Biochemist: The target is thymidylate kinase from Clavibacter michiganensis subsp. michiganensis.

Target sequence: MTGVFITLEGGDGVGKSTQSALLRGWLEDEGHEVVVTREPGGSELGVEIREIVLHRRGHIAPRAEALLYAADRAHHVETVVRPALDRGAVVLQDRYLDSSVAYQGAGRVLDAGEIRELSLWAAQGLLPDLTVLLDLDQAAARVRLDAARTRFDRLESERADFHERVRQAFLGLAGAEPERFLVVDAARPREEIAAAIRTRAQALIAAGASA

Starting antibody Fv, with heavy (HC) and light (LC) chains each numbered sequentially: VH: QVQLQESGAELVRPGASVKLSCKASGYTSTSSSMNWVKQRPGQGLEWIGNISLMLDRINYNQKFKDKATLTVDKSSNTAYIQLSSPTSEDSAVYYCTRNYGLESYWGQGTTLTVSA VL: DIQLTQSPALMSASPGEKVTMTCSASSSAVFMYWYQQKPRSSPKPWIYLASNLASGVPARFSGSGSGTSYSLTISSMEAEDAATYYCQQDQNLRWTFGGGTKLELK

The two are predicted to dock like this:
Amino acid sequence: MTGVFITLEGGDGVGKSTQSALLRGWLEDEGHEVVVTREPGGSELGVEIREIVLHRRGHIAPRAEALLYAADRAHHVETVVRPALDRGAVVLQDRYLDSSVAYQGAGRVLDAGEIRELSLWAAQGLLPDLTVLLDLDQAAARVRLDAARTRFDRLESERADFHERVRQAFLGLAGAEPERFLVVDAARPREEIAAAIRTRAQALIAAGASA
Amino acid sequence: QVQLQESGAELVRPGASVKLSCKASGYTSTSSSMNWVKQRPGQGLEWIGNISLMLDRINYNQKFKDKATLTVDKSSNTAYIQLSSPTSEDSAVYYCTRNYGLESYWGQGTTLTVSA
Amino acid sequence: DIQLTQSPALMSASPGEKVTMTCSASSSAVFMYWYQQKPRSSPKPWIYLASNLASGVPARFSGSGSGTSYSLTISSMEAEDAATYYCQQDQNLRWTFGGGTKLELK
Repeated sequence: MTGVFITLEGGDGVGKSTQSALLRGWLEDEGHEVVVTREPGGSELGVEIREIVLHRRGHIAPRAEALLYAADRAHHVETVVRPALDRGAVVLQDRYLDSSVAYQGAGRVLDAGEIRELSLWAAQGLLPDLTVLLDLDQAAARVRLDAARTRFDRLESERADFHERVRQAFLGLAGAEPERFLVVDAARPREEIAAAIRTRAQALIAAGASA
Repeated sequence: QVQLQESGAELVRPGASVKLSCKASGYTSTSSSMNWVKQRPGQGLEWIGNISLMLDRINYNQKFKDKATLTVDKSSNTAYIQLSSPTSEDSAVYYCTRNYGLESYWGQGTTLTVSA
Repeated sequence: DIQLTQSPALMSASPGEKVTMTCSASSSAVFMYWYQQKPRSSPKPWIYLASNLASGVPARFSGSGSGTSYSLTISSMEAEDAATYYCQQDQNLRWTFGGGTKLELK
């Protein structure tokens, strides 16, 4: 029996780790093996790649950035994700190819089609069975930013444009594949979000058992 | 400012090979694939193919695989389409186009006329 | 390759009328785009990712749809909207265009 591949997508701080932990707990209580992972940084090699791409000072050319994410993905899929799926585990993964399309494609303004194709090549065609998009409305995101920060300036406004492109790209990707995506409002109570995710994961696991 | 500047109109005789160019300028000049599109007078748009330097790949519409050859000169940031053995069916406007993020940018088009 | 069928091939609308045109895909598409083209001009990007308006596109335009069924809507026709509209998909860097819908001012 093949495992189930579930990814979580969305901006930073929208509650992906909280929802992953809640779903993991429920799946383990139901008797499933669960692998919780992330990209970049879900393998030993991936930890090194993550350090380079996220923490190296200085400019990284956008194509180099995209290739580093793809390199992490290629190794992670082969050494962590596929082996777990082959043994029937449920994989809960923080970020996957949709993040590359949204951040490198829309955000860095690389050709989104090229980024998606690069990602599929790296993953040898592996797509998630379910992608949970935790979406935070621009107005709600602004309220959270106001609560966490002391001021706004022109630089924060420029960053808002980047994040809006990324958010709209995620929403567009979800609209393009409505059967794969579950879009949830990240402003809703965590328990309501978790229940929606669980209902969808239950249906997926039941469908996989009949196949 | 992103710009795709295509070469000027061409009039060629049947069988005389022709090479059209598309020079990219602005911030996007170095990173994206280049697509070529054909439009005959009064007809719709046909995708010819693209060249992706990032993926080291050239994709062709099967209809044009034996007609068109796509190349890029990285030093001049110029994409080319070469049409072999042109016939009157190749008389058309040829566009280069490139995606930048999720939006596309188009050249002005090059009119190719293949005379009798 | 994914085939795109646009409907209708030709339509007319009076100023102020709501206009809807469709694009059907032979299999599920991911990146869907719309272009506006007027005579003797290059195609202009109009809608990207099925529903996002390109820069400078009037708010009376909208796009919707997913999978195999897409539409472009003009909430209130204006004379300048008379043009041919093409849908286009990108799958694995292979593009397909629909045959176009020519919209005329009635």

Structural biologist: All structures and binding effects here are computed predictions, not experimental measurements.

Biochemist: How would LC p.Phe31Ala + LC p.Leu49His change the interaction?

Structural biologist: It is predicted to weaken it greatly. LC Phe31 rests against target Ala112, Gly113 and Arg116, and LC Leu49 against target Gly172. The mutant has no reliable pose. Removing a ring and making a leucine polar could both cost packing, so the starting design remains the baseline.

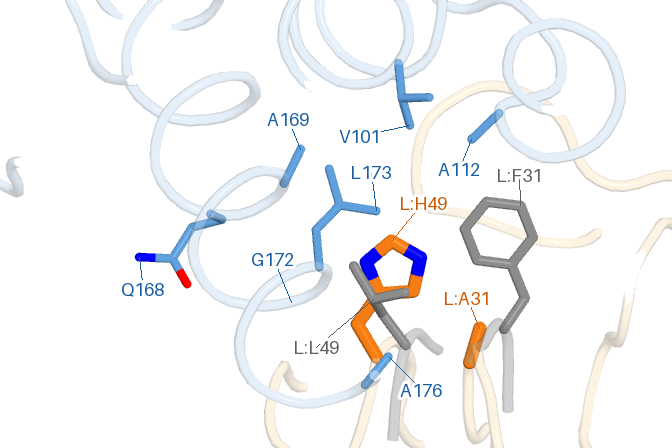
LC p.Phe31Ala + LC p.Leu49His near target Ala112 and Gly172, with old side chains gray, new ones orange and target residues blue. Throughout, dashed lines are the polar contacts of just the one model drawn; the description keeps to bonds found in a majority of the models.

Biochemist: Up, down or flat for HC p.Thr30Arg + HC p.Asn99Gly?

Structural biologist: Far down, in the prediction. HC Thr30 has no steady contact, while HC Asn99 in CDR-H3 lies against target Asp111. No convincing pose emerges. Glycine may loosen the loop, or arginine may not fit.

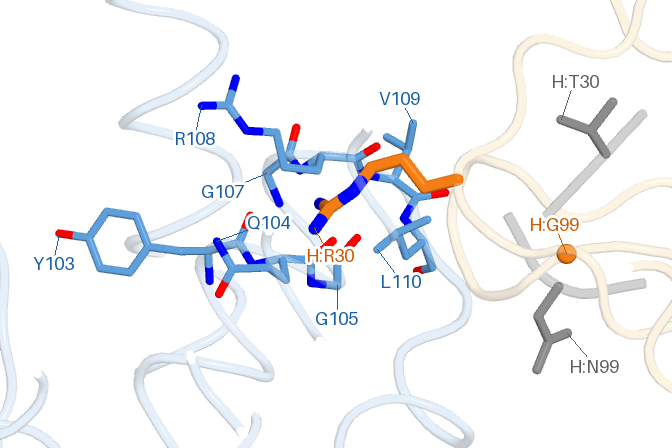
HC p.Thr30Arg + HC p.Asn99Gly overlaid on the baseline pose, near target Arg108, Val109 and Leu110.

Biochemist: What happens to binding with HC p.Ser52Thr + LC p.Ser28Val?

Structural biologist: Predicted binding drops sharply. HC Ser52 in CDR-H2 hydrogen-bonds to target Glu114, whereas LC Ser28 makes no lasting contact. Threonine keeps the hydroxyl, yet the complex cannot be placed confidently. Its extra methyl may crowd the site, though the valine could also matter.

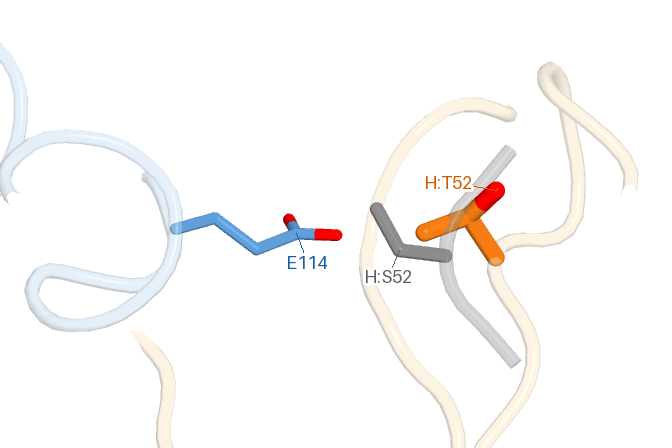
HC p.Ser52Thr overlaid on the baseline pose, beside target Glu114.

Biochemist: What consequence does HC p.Ser31Asp + LC p.Ala29Val have?

Structural biologist: Modelled binding becomes stronger. HC Ser31 in CDR-H1 only grazes target Arg63, Leu110 and Glu114, but aspartate forms a salt bridge with Arg63. The HC Leu53 backbone also gains a hydrogen bond to that arginine. LC position 29 loses its faint touch on target Ala176, and LC Asn92 leaves target Glu117. The charge pairing is the likelier cause, though it isn't isolated. Both mutations enter the baseline.

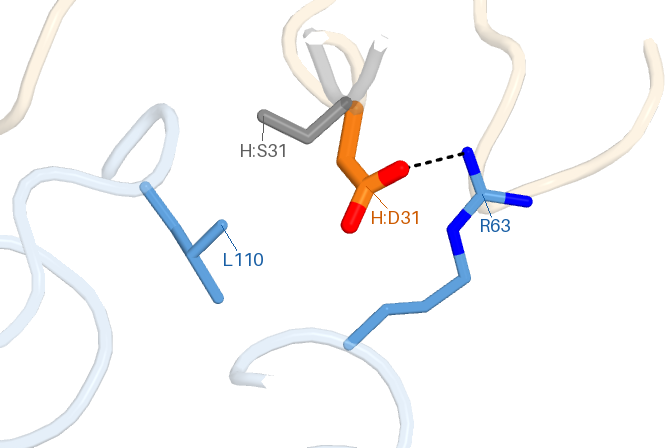
HC p.Ser31Asp with target Arg63 and Leu110.

Biochemist: Should HC p.Ser33Tyr + HC p.Met54Gln go into affinity maturation?

Structural biologist: No, it is expected to undermine binding badly. HC Ser33 hydrogen-bonds to target Asp111 and, through a backbone bond, to Glu114. HC Met54 sits against target Glu114 and Ile115. The mutant finds no dependable pose. Tyrosine may be too large, and glutamine too polar beside the isoleucine.

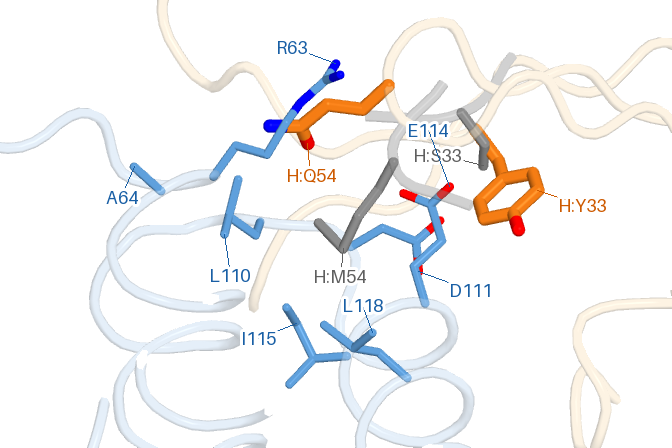
HC p.Ser33Tyr + HC p.Met54Gln overlaid on the baseline pose, near target Asp111, Glu114 and Ile115.

Biochemist: Rate HC p.Tyr100Val + LC p.Val30Leu: helps, hurts or neutral?

Structural biologist: It hurts predicted binding. HC Tyr100 only brushes target Val109 and Leu110, while valine packs against Val109. LC Leu30 keeps the old contacts with target Arg116 and Glu177 and adds Ala176. Elsewhere, HC Met54 gains target Leu118 and LC Asn92 regains Glu117, but HC Leu53 loses its bond to target Arg63 and HC Leu55 leaves Glu117. Those losses may outweigh the added packing.

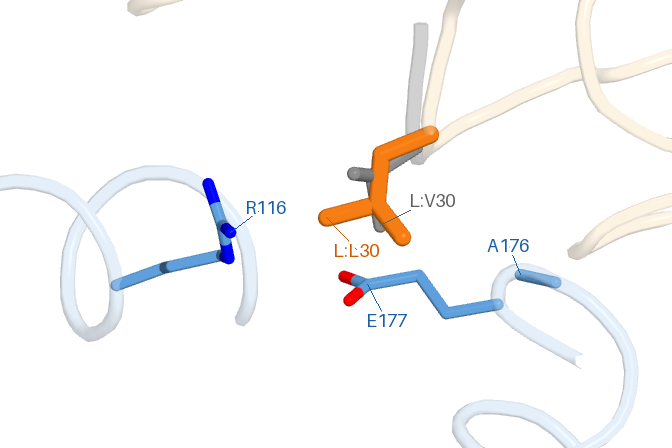
LC p.Val30Leu with target Arg116, Ala176 and Glu177.

Biochemist: How would HC p.Asp31Tyr + HC p.Ser33His alter the interaction?

Structural biologist: It would be much weaker, by prediction. Tyrosine cannot keep the salt bridge to target Arg63, and histidine puts a ring where serine bonds to target Asp111 and Glu114. There is no trustworthy pose. Both designs enlarging HC Ser33 fare poorly, suggesting tight space, although each carries another mutation.

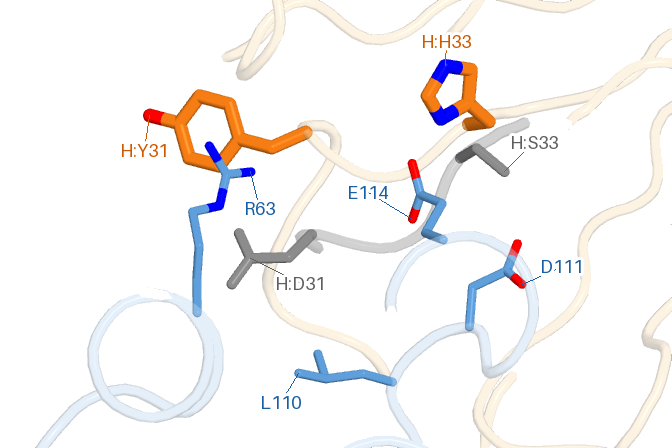
HC p.Asp31Tyr + HC p.Ser33His overlaid on the baseline pose, near target Arg63, Asp111 and Glu114.

Biochemist: Does HC p.Met54Leu + LC p.Ala54Leu send binding up, down or nowhere?

Structural biologist: Up, as modelled. HC Leu54 retains methionine's contacts with target Glu114 and Ile115 and adds Arg63 and Leu118. A branched hydrophobe seems to fill this patch between helices better. LC position 54 has no steady contact either way, so the HC mutation is the more plausible contributor. Both join the baseline.

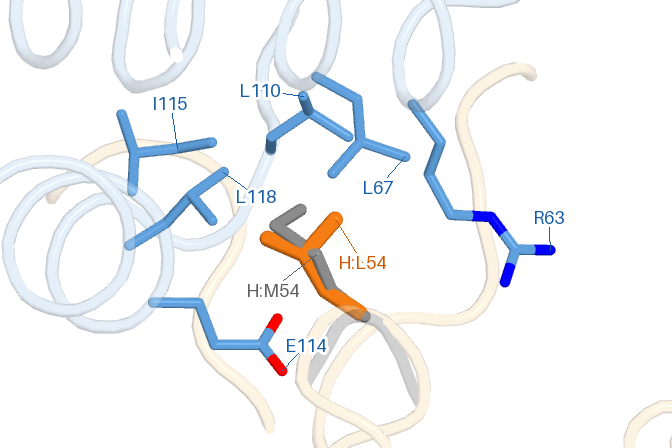
HC p.Met54Leu among target Arg63, Glu114, Ile115 and Leu118.

Biochemist: Suppose I introduce HC p.Ser29Asp + LC p.Leu49Asn. What happens?

Structural biologist: Computed binding decreases. HC position 29 goes from no stable contact to grazing target Pro62. LC Leu49 in CDR-L2 packs against target Gly172, whereas asparagine only skims Gln168, Ala169 and Gly172. LC Phe31 gains target Val101 and LC Ser66 bonds to the target Gly175 backbone, but LC Val30 loses target Glu177. Together with the histidine design, this suggests LC position 49 prefers a nonpolar side chain.

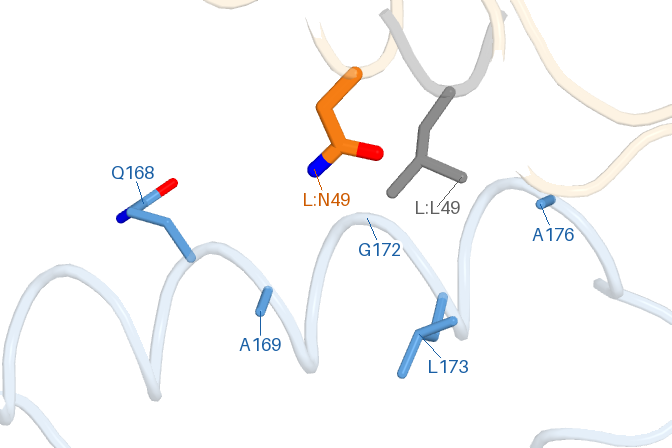
LC p.Leu49Asn with target Gln168, Ala169 and Gly172.

Biochemist: What does HC p.Ser29Val + HC p.Ser52Arg do to binding?

Structural biologist: It becomes far weaker in the model. HC Ser29 has no regular partner, and HC Ser52 bonds to target Glu114. Arginine could in principle pair with that glutamate, but no credible pose results. As with threonine, anything larger than serine may fit badly, though neither is tested alone.

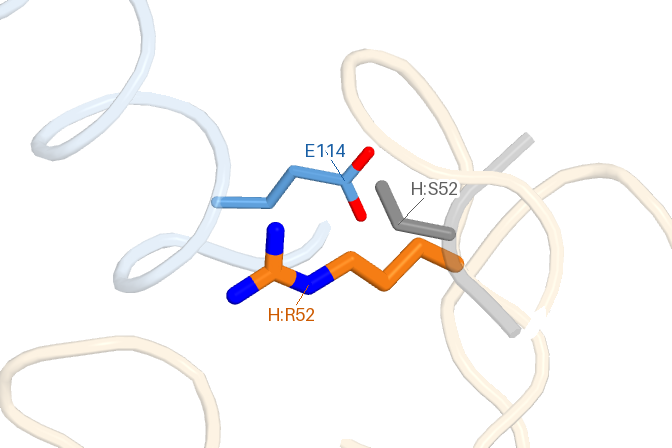
HC p.Ser52Arg beside target Glu114.

Biochemist: Does HC p.Leu102Ser + LC p.Leu93Pro belong in a maturation round?

Structural biologist: No, predicted binding suffers heavily. HC Leu102 contacts target Ala112 and Ala169, and LC Leu93 lies along target Gly113, Glu114 and Glu117. The mutant's placement is uncertain. Serine gives up hydrophobic bulk and proline may distort CDR-L3, so either could be responsible.

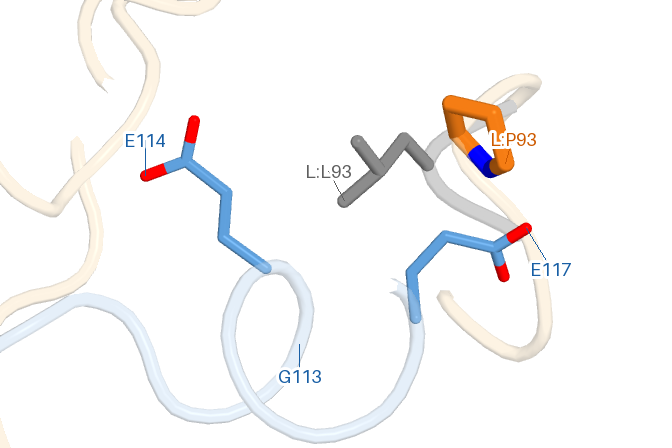
LC p.Leu93Pro overlaid on the baseline pose, near target Gly113, Glu114 and Glu117.

Biochemist: Is HC p.Ser29Ile + LC p.Val30Ile helpful, harmful or neutral?

Structural biologist: Harmful, according to the prediction. HC position 29 still makes no steady contact. LC Ile30 keeps target Glu177 but loses Arg116. HC Asn99 gains a hydrogen bond to target Asp111 and HC Tyr100 packs against Val109, while HC Leu54 loses target Leu118 and HC Leu55 loses Glu117. Both designs enlarging LC Val30 weaken CDR-H2 contacts in places, perhaps by shifting the antibody slightly.

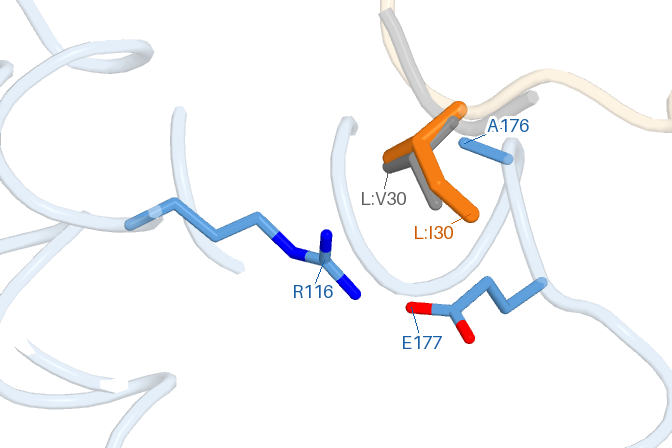
LC p.Val30Ile with target Arg116, Ala176 and Glu177.

Biochemist: How would HC p.Gly101Glu affect the interaction?

Structural biologist: It is expected to weaken it severely. HC Gly101 makes backbone-to-backbone hydrogen bonds with target Val109, Leu110 and Ala112. With glutamate, no confident complex is found. This single mutation suggests that such a close approach leaves no room for a long, charged side chain.

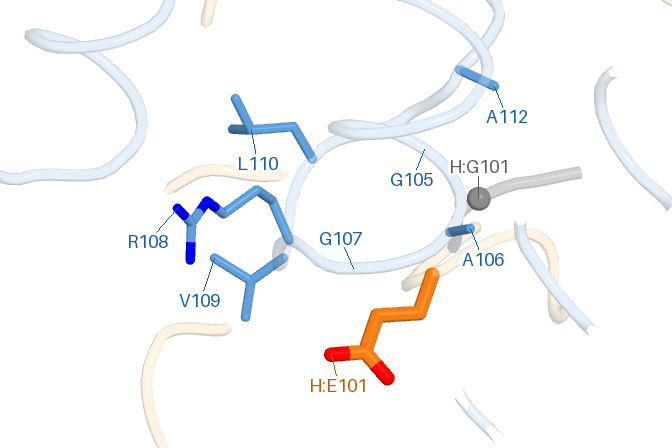
HC p.Gly101Glu near target Val109, Leu110 and Ala112.

Biochemist: And HC p.Leu102Phe: up, down or flat?

Structural biologist: Predicted binding goes up. Leucine touches target Ala112 and Ala169, while phenylalanine keeps Ala112 and trades Ala169 for Val101 and Ala106. The ring probably fills this nonpolar site more fully, enough to offset the lost backbone bond between HC Gly101 and target Val109. The mutation is kept.

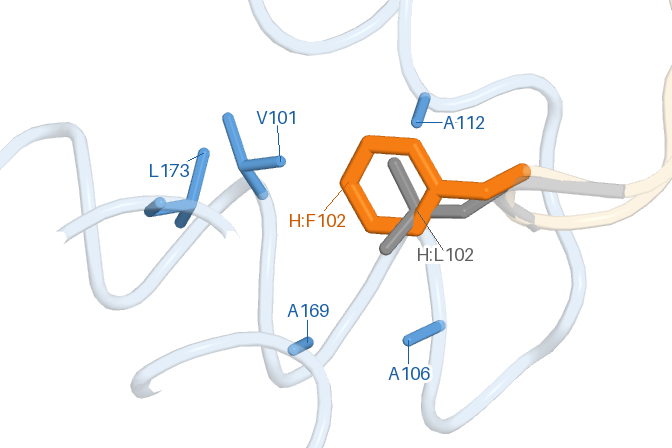
HC p.Leu102Phe among target Val101, Ala106, Ala112 and Ala169.

Biochemist: Which design is best overall?

Structural biologist: That one, carrying HC p.Ser31Asp + HC p.Met54Leu + HC p.Leu102Phe + LC p.Ala29Val + LC p.Ala54Leu. It is predicted to bind far better than the start, with a confidently modelled interface.

Final sequence: VH: QVQLQESGAELVRPGASVKLSCKASGYTSTDSSMNWVKQRPGQGLEWIGNISLLLDRINYNQKFKDKATLTVDKSSNTAYIQLSSPTSEDSAVYYCTRNYGFESYWGQGTTLTVSA VL: DIQLTQSPALMSASPGEKVTMTCSASSSVVFMYWYQQKPRSSPKPWIYLASNLLSGVPARFSGSGSGTSYSLTISSMEAEDAATYYCQQDQNLRWTFGGGTKLELK

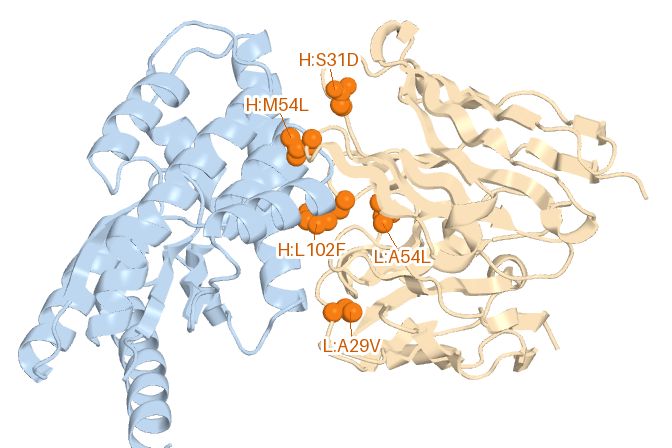
The final complex, with the target pale blue, the binder pale orange and side chains that differ from the start as orange spheres.

Biochemist: So what does this target want from a binder?

Structural biologist: The predictions favor a close fit along target residues 110 to 118. That means glycine at HC 101 for backbone bonding, and small serines at HC 33 and 52 to reach target Asp111 and Glu114. Opposite charges flank this core, with HC Asp31 meeting target Arg63 and HC Arg57 meeting target Glu117.

They also favor phenylalanine at HC 102 against target Val101, Ala106 and Ala112, and leucine at HC 54 against target Leu67 and Leu118. LC Val30, Phe31, Leu49 and Leu93 supply the packing on the light-chain side.

They disfavor glutamate at HC 101. More tentatively, because those mutations come in pairs, avoid extra bulk at HC 33, HC 52 and LC 30, polar replacements for the packing hydrophobes, and removal of the LC Phe31 ring.